Shaping a minibinder for a Methylocystis HEPN protein

The target is a HEPN domain-containing protein from Methylocystis, possibly one domain of it. Its site combines a helical surface with neighboring loops.

Target sequence: MVPMFPQLSSGSTALDYLSLARQYQAAAIQLSGYINGGQINWPAYMLVFHGCELALKAYSLRHAPAVHLPKHSLKNLYAIASAHGFSLSSDSIAALDVLEDMHADHWPRYPDNRSGRVLDVEALAGDLLESLIRAVSASF

Starting 67-residue binder: QTERERKFEEFKRAFEEFKENGKVTFVEVDQADIKYLREFERENGMSIAEKFRFLKALNEAYDRQRQ

Computed backbone of the complex, before any changes:
């Protein structure tokens, strides 16, 4: 007899989002290891930013499944999660604010005259996104 | 004076200005310097938020210099 695996509801969906955030984190770390000369690894940055979105959405899918989730605002996603009990260190909250500010300027998404800028994608993935994933995971 | 020592002196000056004024006036930095920036941050015990605030300030200074 072949075993059947049941389809799970919103709780399973929340775990899928968190799992995907970890996959984006891992991909960003791996991608940032490819030498890109003296240029910022913008694709790896985008993977980290999306990982942050997925992790924050995972929290709300688990703890506030009826709430509408905005598409592209880390500040709004955090505000919804926080209103439903999400706890993050003040240092990580401040870092998240900085990331949102940098992203809101469309600064990292376009190839333009921004050569010479510096961005530590490994720290974004290994420090900030890791702290988010750990905090969300701990709430499950 | 080694490249590392020169970059550390530049980051130290920039970080002191950032702590005092909330911004960096002038910096010569690019992605090739990331290894020195990481070492500087580690030696100064910088928190996650401090690292990203400083990084943002360095990039803003660079942007102003290009005008």
């Amino acid at each position: 007899m072949v075993p059947m695996f049941p389809q799970l509801s919103s709780g399973s969906t929340a775990l899928d989002y968190l799992s995907l955030a970890r996959q984006y984190q891992a991909a960003a770390i791996q991608l940032s290891g490819y030498i890109n000369g003296g240029q910022i690894n913008w694709p790896a940055y985008m993977l980290v930013f999306h990982g942050c979105e997925l992790a924050l959405k995972a929290y709300s899918l688990r703890h506030a499944p009826a709430v509408h989730l905005p598409k592209h605002s880390l500040k709004n996603l955090y505000a919804i999660a926080s209103a439903h009990g999400f706890s993050l260190s003040s240092d990580s909250i401040a870092a998240l604010d900085v990331l949102e500010d940098m992203h809101a300027d469309h600064w990292p998404r376009y190839p333009d005259n921004r050569s010479g800028r510096v961005l530590d994608v490994e720290a974004l993935a290994g420090d900030l996104l890791e702290s988010l994933i750990r905090a969300v995971s701990a709430s499950f | 004076q080694t490249e590392r020592e020169r970059k550390f002196e530049e980051f130290k000056r920039a970080f002191e200005e950032f702590k005092e004024n909330g911004k960096v006036t002038f910096v010569e930095v690019d992605q090739a310097d990331i290894k020195y920036l990481r070492e500087f941050e580690r030696e100064n015990g910088m928190s996650i938020a401090e690292k990203f605030r400083f990084l943002k300030a360095l990039n803003e200074a660079y942007d102003r210099q290009r005008q």

On the target, Ala95, Val98, Leu124 and Leu128 form a nonpolar patch bordered by acidic Asp91 and Asp127. A nearby loop presents Arg117, Val118, Leu119 and Asp120, leading toward Glu122.

All structures and outcomes here are computed predictions, untested by experiment. Replacements are always in the binder, and each mutant is compared with its parent, the best design so far. Only an improvement changes the parent.

Q: Binder Gln31 hydrogen-bonds to target Leu119, Arg38 pairs with target Asp120 and Glu122, and Ile48 and Phe52 cover the nonpolar patch. True or false: changing glutamine 31 to leucine, arginine 38 to serine, isoleucine 48 to leucine and phenylalanine 52 to isoleucine is expected to favor binding?

A: False; it is predicted to disfavor binding strongly. No reliable bound structure emerges. Losing the polar groups at 31 and 38 may matter, but the replacements cannot be separated.

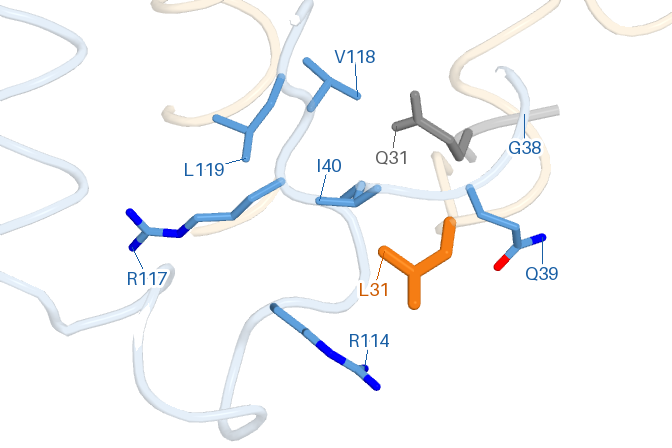
Glutamine 31 (gray) to leucine (orange), with target residues including Gln39, Ile40 and Leu119 in blue. Throughout, dashed lines are the polar contacts of just the one model drawn; the text counts only contacts that most of the models share.

Q: Consider aspartate 30 to alanine, isoleucine 34 to asparagine, asparagine 59 to tryptophan and arginine 66 to aspartate. Binder Asp30 grazes the target loop, Ile34 touches target Asp120, Asn59 hydrogen-bonds to the target's Val118 backbone, and Arg66 has no lasting partner. Does this raise, lower or preserve modelled binding?

A: It lowers predicted binding sharply, and the binder cannot be placed with confidence. Bulky tryptophan may disrupt the backbone bond, though the other replacements could contribute.

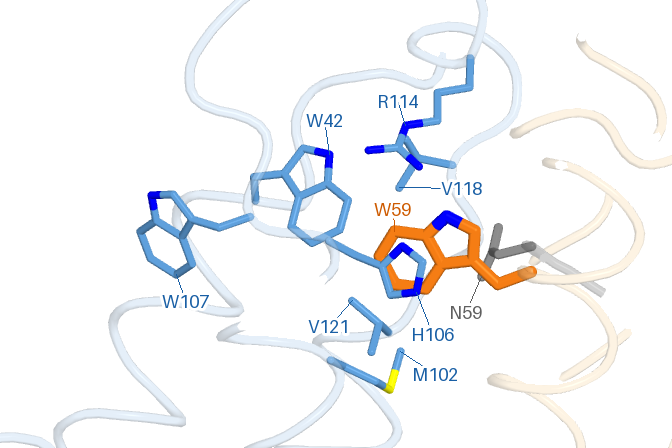
Asparagine 59 to tryptophan, with target Met102, Trp107 and Val118.

Q: What is the expected outcome of aspartate 30 to isoleucine with serine 47 to arginine? The aspartate skims the target loop, and the serine hydrogen-bonds to target Asp91.

A: Binding is predicted to be greatly impaired. Binder Ile30 only brushes target Val118, while Arg47 rests against target Asp91 without a salt bridge. Opposite charges apparently need suitable geometry too, although either replacement could be responsible.

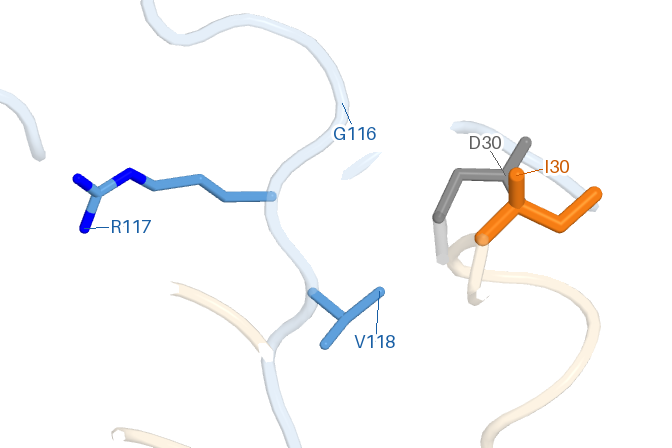
Aspartate 30 to isoleucine, beside target Gly116, Arg117 and Val118.

Q: Binder Leu37 lightly touches target Val118, and Arg66 makes no steady contact. Does a mutant with leucine 37 to glutamine and arginine 66 to lysine retain, exceed or fall short of the parent's computed binding?

A: It is predicted to fall far short. Both new residues behave much like the old, though binder Phe52 loses target Ala95. The contacts do not explain so large a drop.

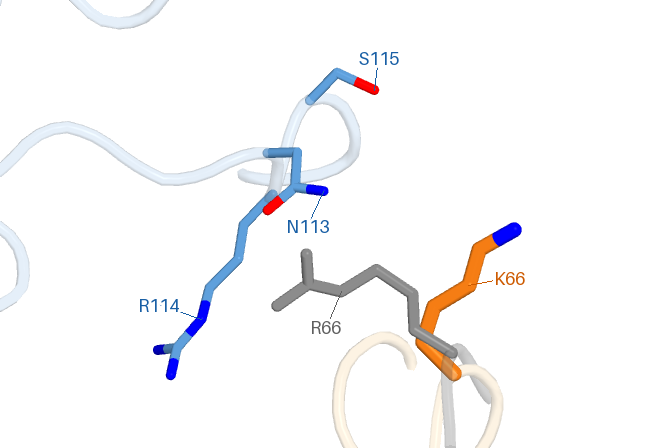
Arginine 66 to lysine, with target Asn113, Arg114 and Ser115.

Q: Does phenylalanine 8 to leucine with serine 47 to proline help or hurt? The phenylalanine lies in the first helix, off the interface; the serine bonds to target Asp91 from just before the third.

A: It helps predicted binding, and both replacements carry forward. Binder Pro47 only grazes target Asp91, but neighboring Ile48 now reaches target Leu128. Proline may steady the start of the helix, though position 8 could also contribute.

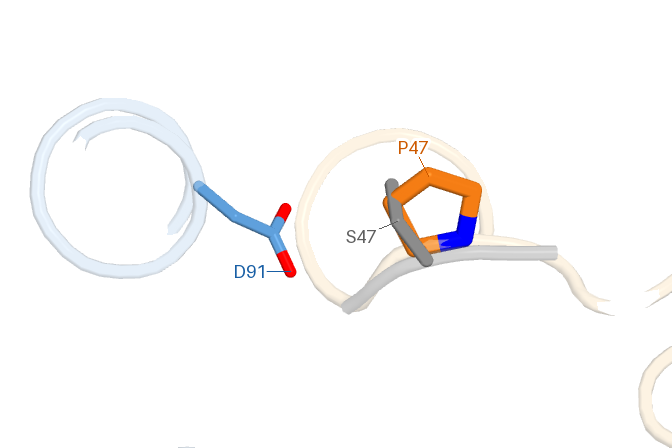
Serine 47 to proline, beside target Asp91.

Q: Is the target predicted to be bound less tightly after isoleucine 48 to leucine and leucine 55 to glutamine? The isoleucine contacts target Asp91, Ala95, Asp127 and Leu128; the leucine lies against target Val118 and Leu119.

A: No, the predicted binding is tighter, and this mutant becomes the parent. Binder Leu48 keeps target Asp127 and Leu128, Gln55 hydrogen-bonds to the target's Asp120 backbone, and binder Lys51 shifts from target Asp127 toward Asp120. An amide plausibly suits this exposed backbone, though its effect is not isolated.

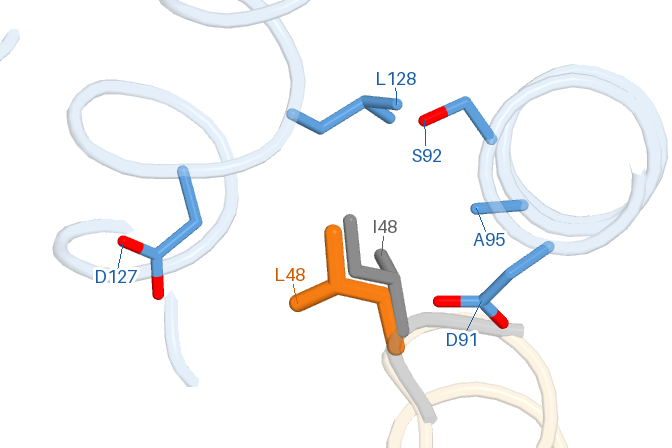
Isoleucine 48 to leucine, among target Asp91, Ala95, Asp127 and Leu128.

Q: Binder Leu37 and Pro47 now touch target Val118 and Asp91 respectively; binder Arg38 pairs with target Asp120 and Glu122, and Asp63 with target Arg117. True or false: leucine 37 to phenylalanine, arginine 38 to tyrosine, proline 47 to valine and aspartate 63 to leucine are predicted to favor binding?

A: False; modelled binding is far weaker. Binder Phe37 and Val47 keep the old partners, Tyr38 skims the loop, and Leu63 meets target Trp107 and Ser115. The lost salt bridges probably outweigh that packing.

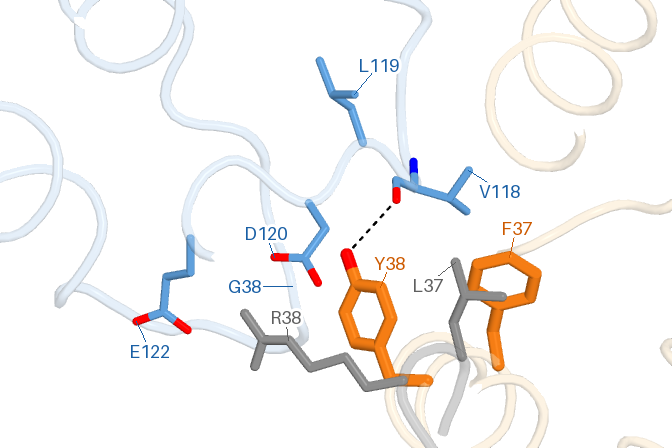
Arginine 38 to tyrosine and leucine 37 to phenylalanine, with target Val118, Asp120 and Glu122.

Q: Consider valine 29 to glutamate and proline 47 to serine, at positions touching target Val118 and Asp91 respectively. Is this expected to raise, lower or preserve binding?

A: It greatly lowers computed binding. Binder Glu29 finds no stable partner, Ser47 hardly reaches target Asp91, and Gln31 loses its backbone bond to target Gly38. A charge likely suits the target's nonpolar Val118 poorly, and removing proline may add to the cost.

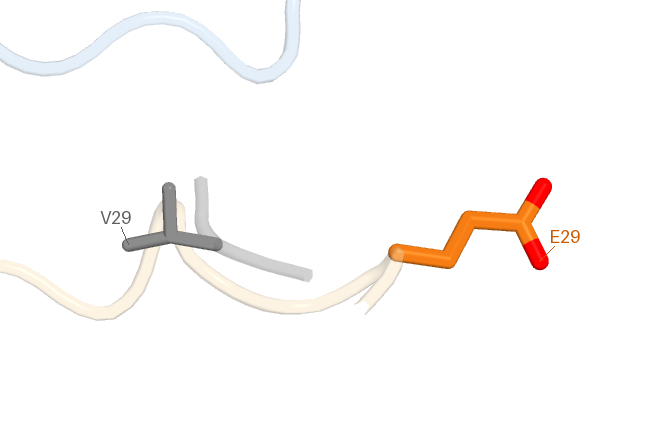
Valine 29 to glutamate, with the old binder overlaid on the new pose and no target residue near enough to draw.

Q: What outcome is expected from alanine 49 to tryptophan with phenylalanine 52 to methionine? The alanine sits against target Ala94 and Ala95, the phenylalanine against target Val98, Ala123 and Leu124.

A: Modelled binding is impaired. Binder Trp49 keeps a backbone bond to target Asp91 but leaves Ala95, Met52 trades target Ala123 for Ala95, and Lys51 loses its salt bridge to target Asp120. The altered shapes may seat the helix less well.

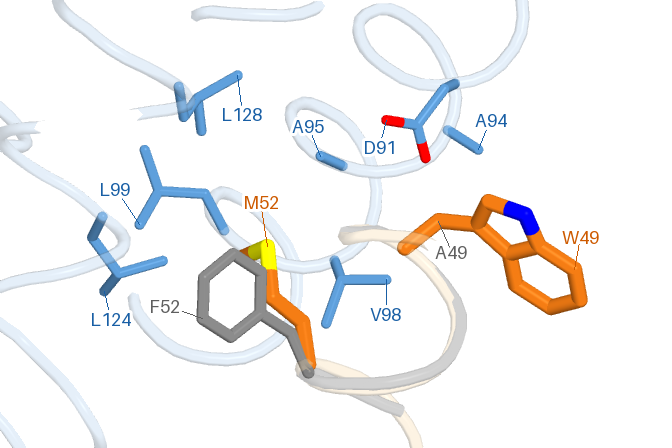
Phenylalanine 52 to methionine and alanine 49 to tryptophan, with target Ala94, Ala95, Val98 and Leu124.

Q: Binder Leu37 rests on target Val118, while Arg38 bridges target Asp120 and Glu122. With leucine 37 to isoleucine and arginine 38 to phenylalanine, does computed binding match, exceed or fall short of the parent's?

A: It falls far short in the prediction. Binder Ile37 keeps target Val118, and Phe38 lies along target Val118 to Asp120. A neutral ring cannot form salt bridges, which probably explains much of the loss.

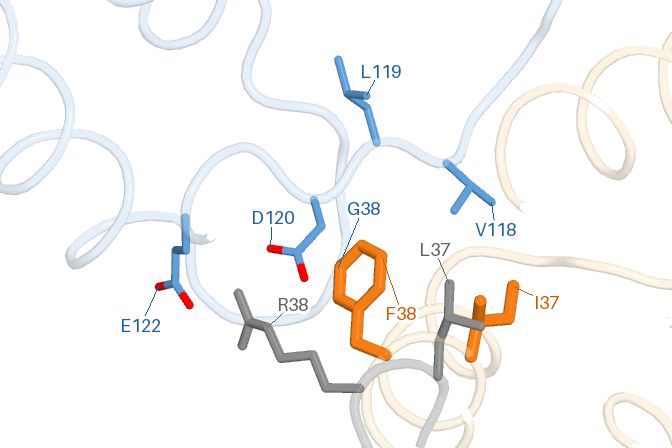
Arginine 38 to phenylalanine and leucine 37 to isoleucine, with target Val118, Asp120 and Glu122.

Q: Does aspartate 30 to serine with arginine 66 to asparagine help or hurt? In this parent, the aspartate touches target Gly38 and the arginine target Arg114.

A: Neither; predicted binding is about the same, so the parent stays. Binder Ser30 moves to target Gly116, and Asn66 has no lasting contact. Neither original side chain appears essential.

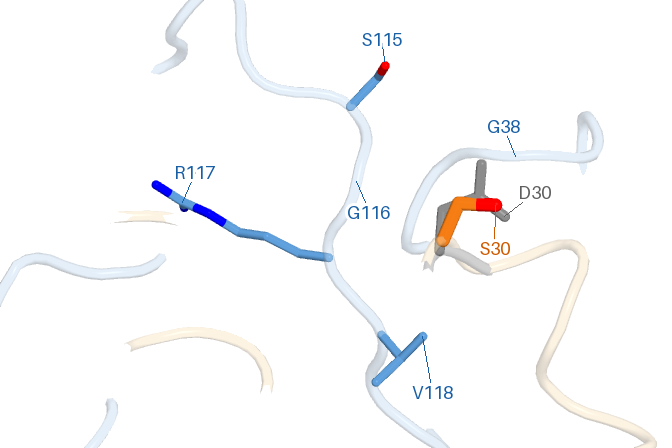
Aspartate 30 to serine, near target Gly38 and Gly116.

Q: Is the target expected to be bound less tightly after valine 29 to glutamine and arginine 38 to tyrosine? The valine contacts target Val118, and the arginine pairs with target Asp120 and Glu122.

A: Yes, much less tightly, as modelled. Binder Gln29 only brushes the loop, Tyr38 hydrogen-bonds to the target's Leu119 backbone, and Gln31 loses backbone bonds to target Gly38 and Arg117. The new bond seems a poor substitute for charge pairing and valine's packing.

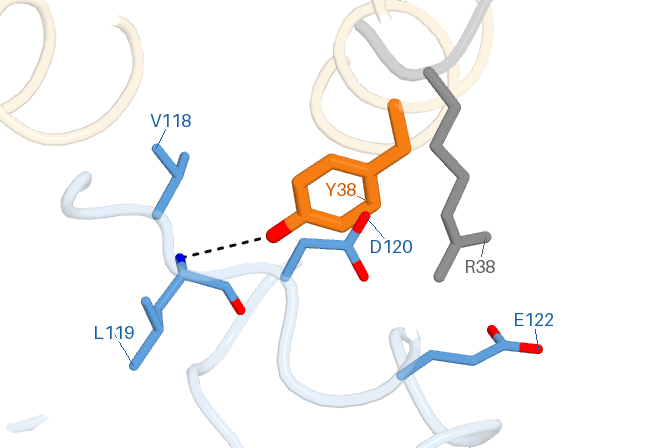
Arginine 38 to tyrosine, with target Leu119, Asp120 and Glu122.

Q: Binder Gln31 and Gln55 hydrogen-bond to the target backbone at Leu119 and Asp120 respectively. True or false: glutamine 31 to valine with glutamine 55 to alanine is expected to favor binding?

A: False; predicted binding suffers badly. Binder Val31 touches target Gly38 and Ala55 touches target Leu119, but neither side chain can hydrogen-bond. At least one of the amides seems important.

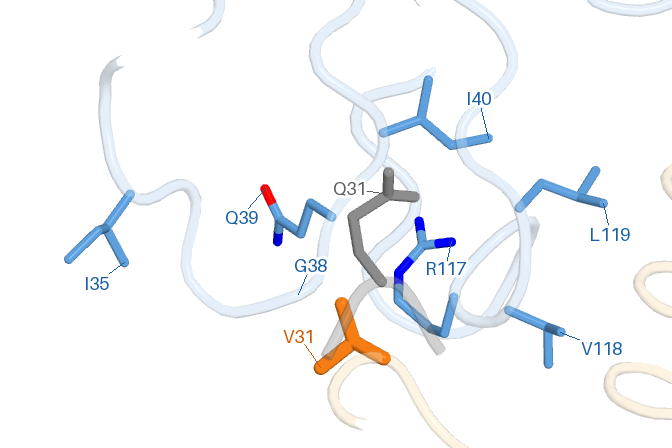
Glutamine 31 to valine, with target Gly38, Gln39, Arg117 and Leu119.

Q: Consider glutamate 16 to arginine, aspartate 30 to serine, arginine 53 to phenylalanine and arginine 66 to asparagine. The first position is off the interface; the others touch target Gly38, Val98 and Arg114 respectively. Is predicted binding raised, lowered or preserved?

A: Computed binding is lowered. Binder Ser30 adds target Gly116, Phe53 adds target Ala94, and Asn66 loses contact. Since the replacements at 30 and 66 are neutral as a pair, position 16 or 53 is the likelier cause.

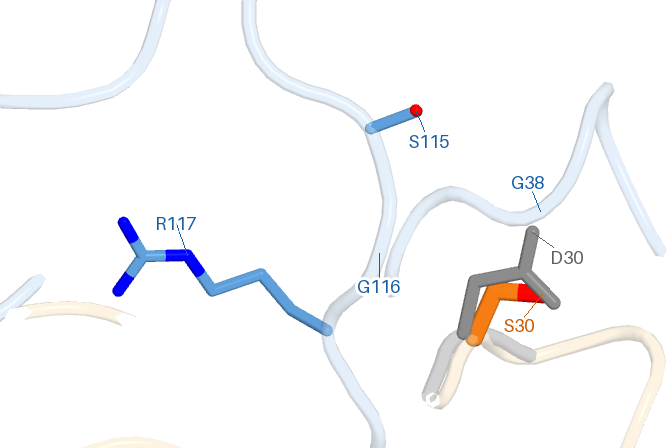
Aspartate 30 to serine, with target Gly38, Ser115, Gly116 and Arg117.

Q: What is expected of isoleucine 34 to tyrosine with lysine 51 to arginine? Both old residues lie against target Asp120, the lysine forming a salt bridge.

A: Binding is predicted to be severely impaired. Yet binder Arg51 keeps the bridge, and Tyr34 adds hydrogen bonds to the target backbone at Leu119 and Asp120. These contacts leave the loss unexplained; the ring may be too bulky.

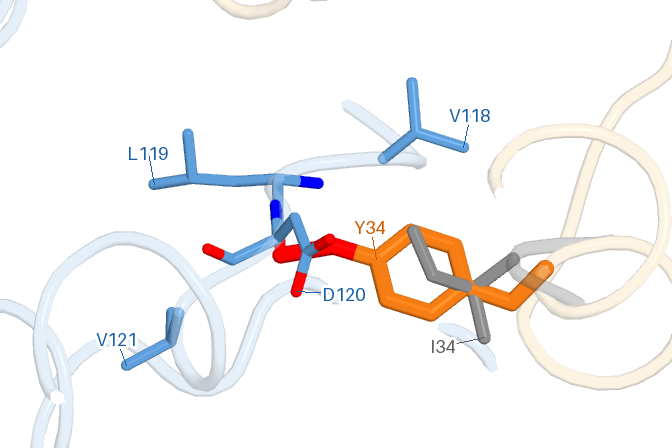
Isoleucine 34 to tyrosine, beside target Val118, Leu119 and Asp120.

Q: Binder Leu48 contacts target Asp127 and Leu128, and Asn59 bonds to the target's Val118 backbone. Does leucine 48 to tyrosine with asparagine 59 to isoleucine retain, exceed or fall short of the parent's predicted binding?

A: Modelled binding falls far short. Binder Tyr48 gains bonds to the target backbone at Leu124 and Leu128, while Ile59 meets target Ile40 and Leu119 with no hydrogen bond. The missing amide or crowding by tyrosine could be responsible.

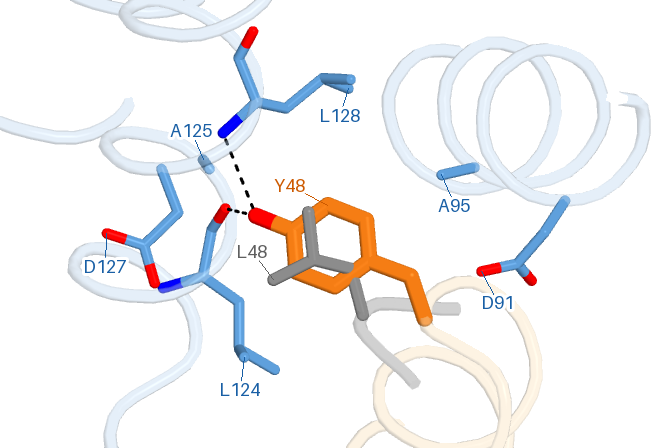
Leucine 48 to tyrosine, among target Ala95, Leu124, Asp127 and Leu128.

Q: Does phenylalanine 52 to glutamine with arginine 66 to glutamine help or hurt? The ring covers target Val98, Ala123 and Leu124; the arginine touches target Arg114.

A: It hurts predicted binding greatly. Binder Gln66 loses contact, and Gln52 bonds to the target's Ala95 backbone amid nonpolar side chains. Because position 66 can tolerate asparagine, burying a polar group at 52 is the likelier cost.

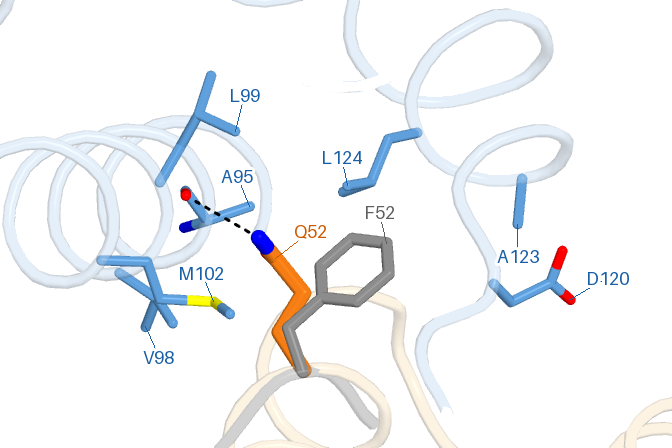
Phenylalanine 52 to glutamine, among target Ala95, Val98 and Leu124.

Q: Is the target expected to be bound less tightly after isoleucine 34 to leucine, lysine 51 to arginine, phenylalanine 52 to leucine and arginine 53 to lysine? The first two positions contact target Asp120, the third the nonpolar patch, and the fourth target Val98.

A: No, it is predicted to be bound more tightly, and all four carry forward. Binder Leu34 adds target Val118, Arg51 bridges to target Asp120, Leu52 fits against target Ala95, Val98 and Leu124, and Lys53 keeps target Val98. Binder Glu41 also no longer sits near the like charge of target Asp120. Refining shape while keeping each position's chemistry may explain the gain, though no single replacement can be credited.

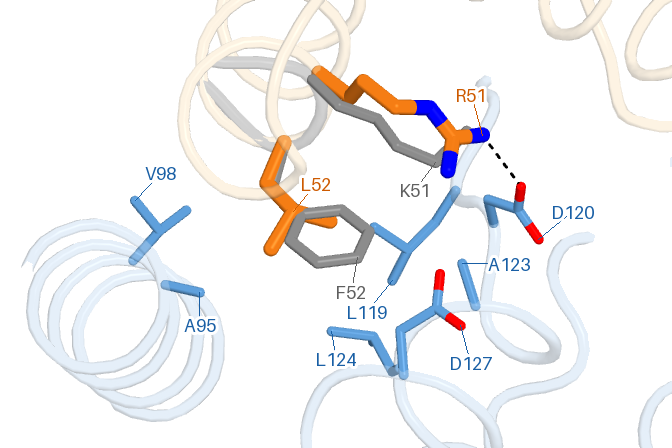
Phenylalanine 52 to leucine and lysine 51 to arginine, with target Ala95, Val98, Asp120 and Leu124.

This mutant is the best design overall, with a confidently modelled interface and far better predicted binding than the start.

Final sequence: QTERERKLEEFKRAFEEFKENGKVTFVEVDQADLKYLREFERENGMPLAERLKFQKALNEAYDRQRQ

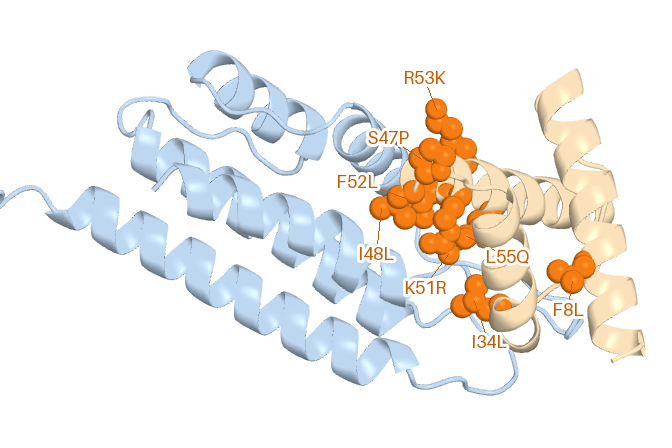
The final complex, with the target pale blue, the binder pale orange and side chains that differ from the start as orange spheres.

The predictions favor a binder that grips the target loop's backbone with amides: binder Gln31 to target Leu119, Gln55 to target Asp120, and Asn59 to target Val118. They also favor complementary charges, with binder Arg38 facing target Asp120 and Glu122, a basic residue at 51 facing target Asp120, and binder Asp63 facing target Arg117.

Medium aliphatic side chains suit binder positions 29, 34 and 37 around target Val118, and 48 and 52 on the nonpolar patch. Binder Pro47 and small Ala49 suit the start of the third helix, whose backbone bonds to target Asp91. Positions 30 and 66 allow some variation.

Although the evidence comes from combined replacements, the predictions argue against removing the amides or salt bridges, placing polar groups at binder positions 29, 37 or 52, or adding aromatic rings at 34, 38, 48 or 49, even where a ring makes extra contacts.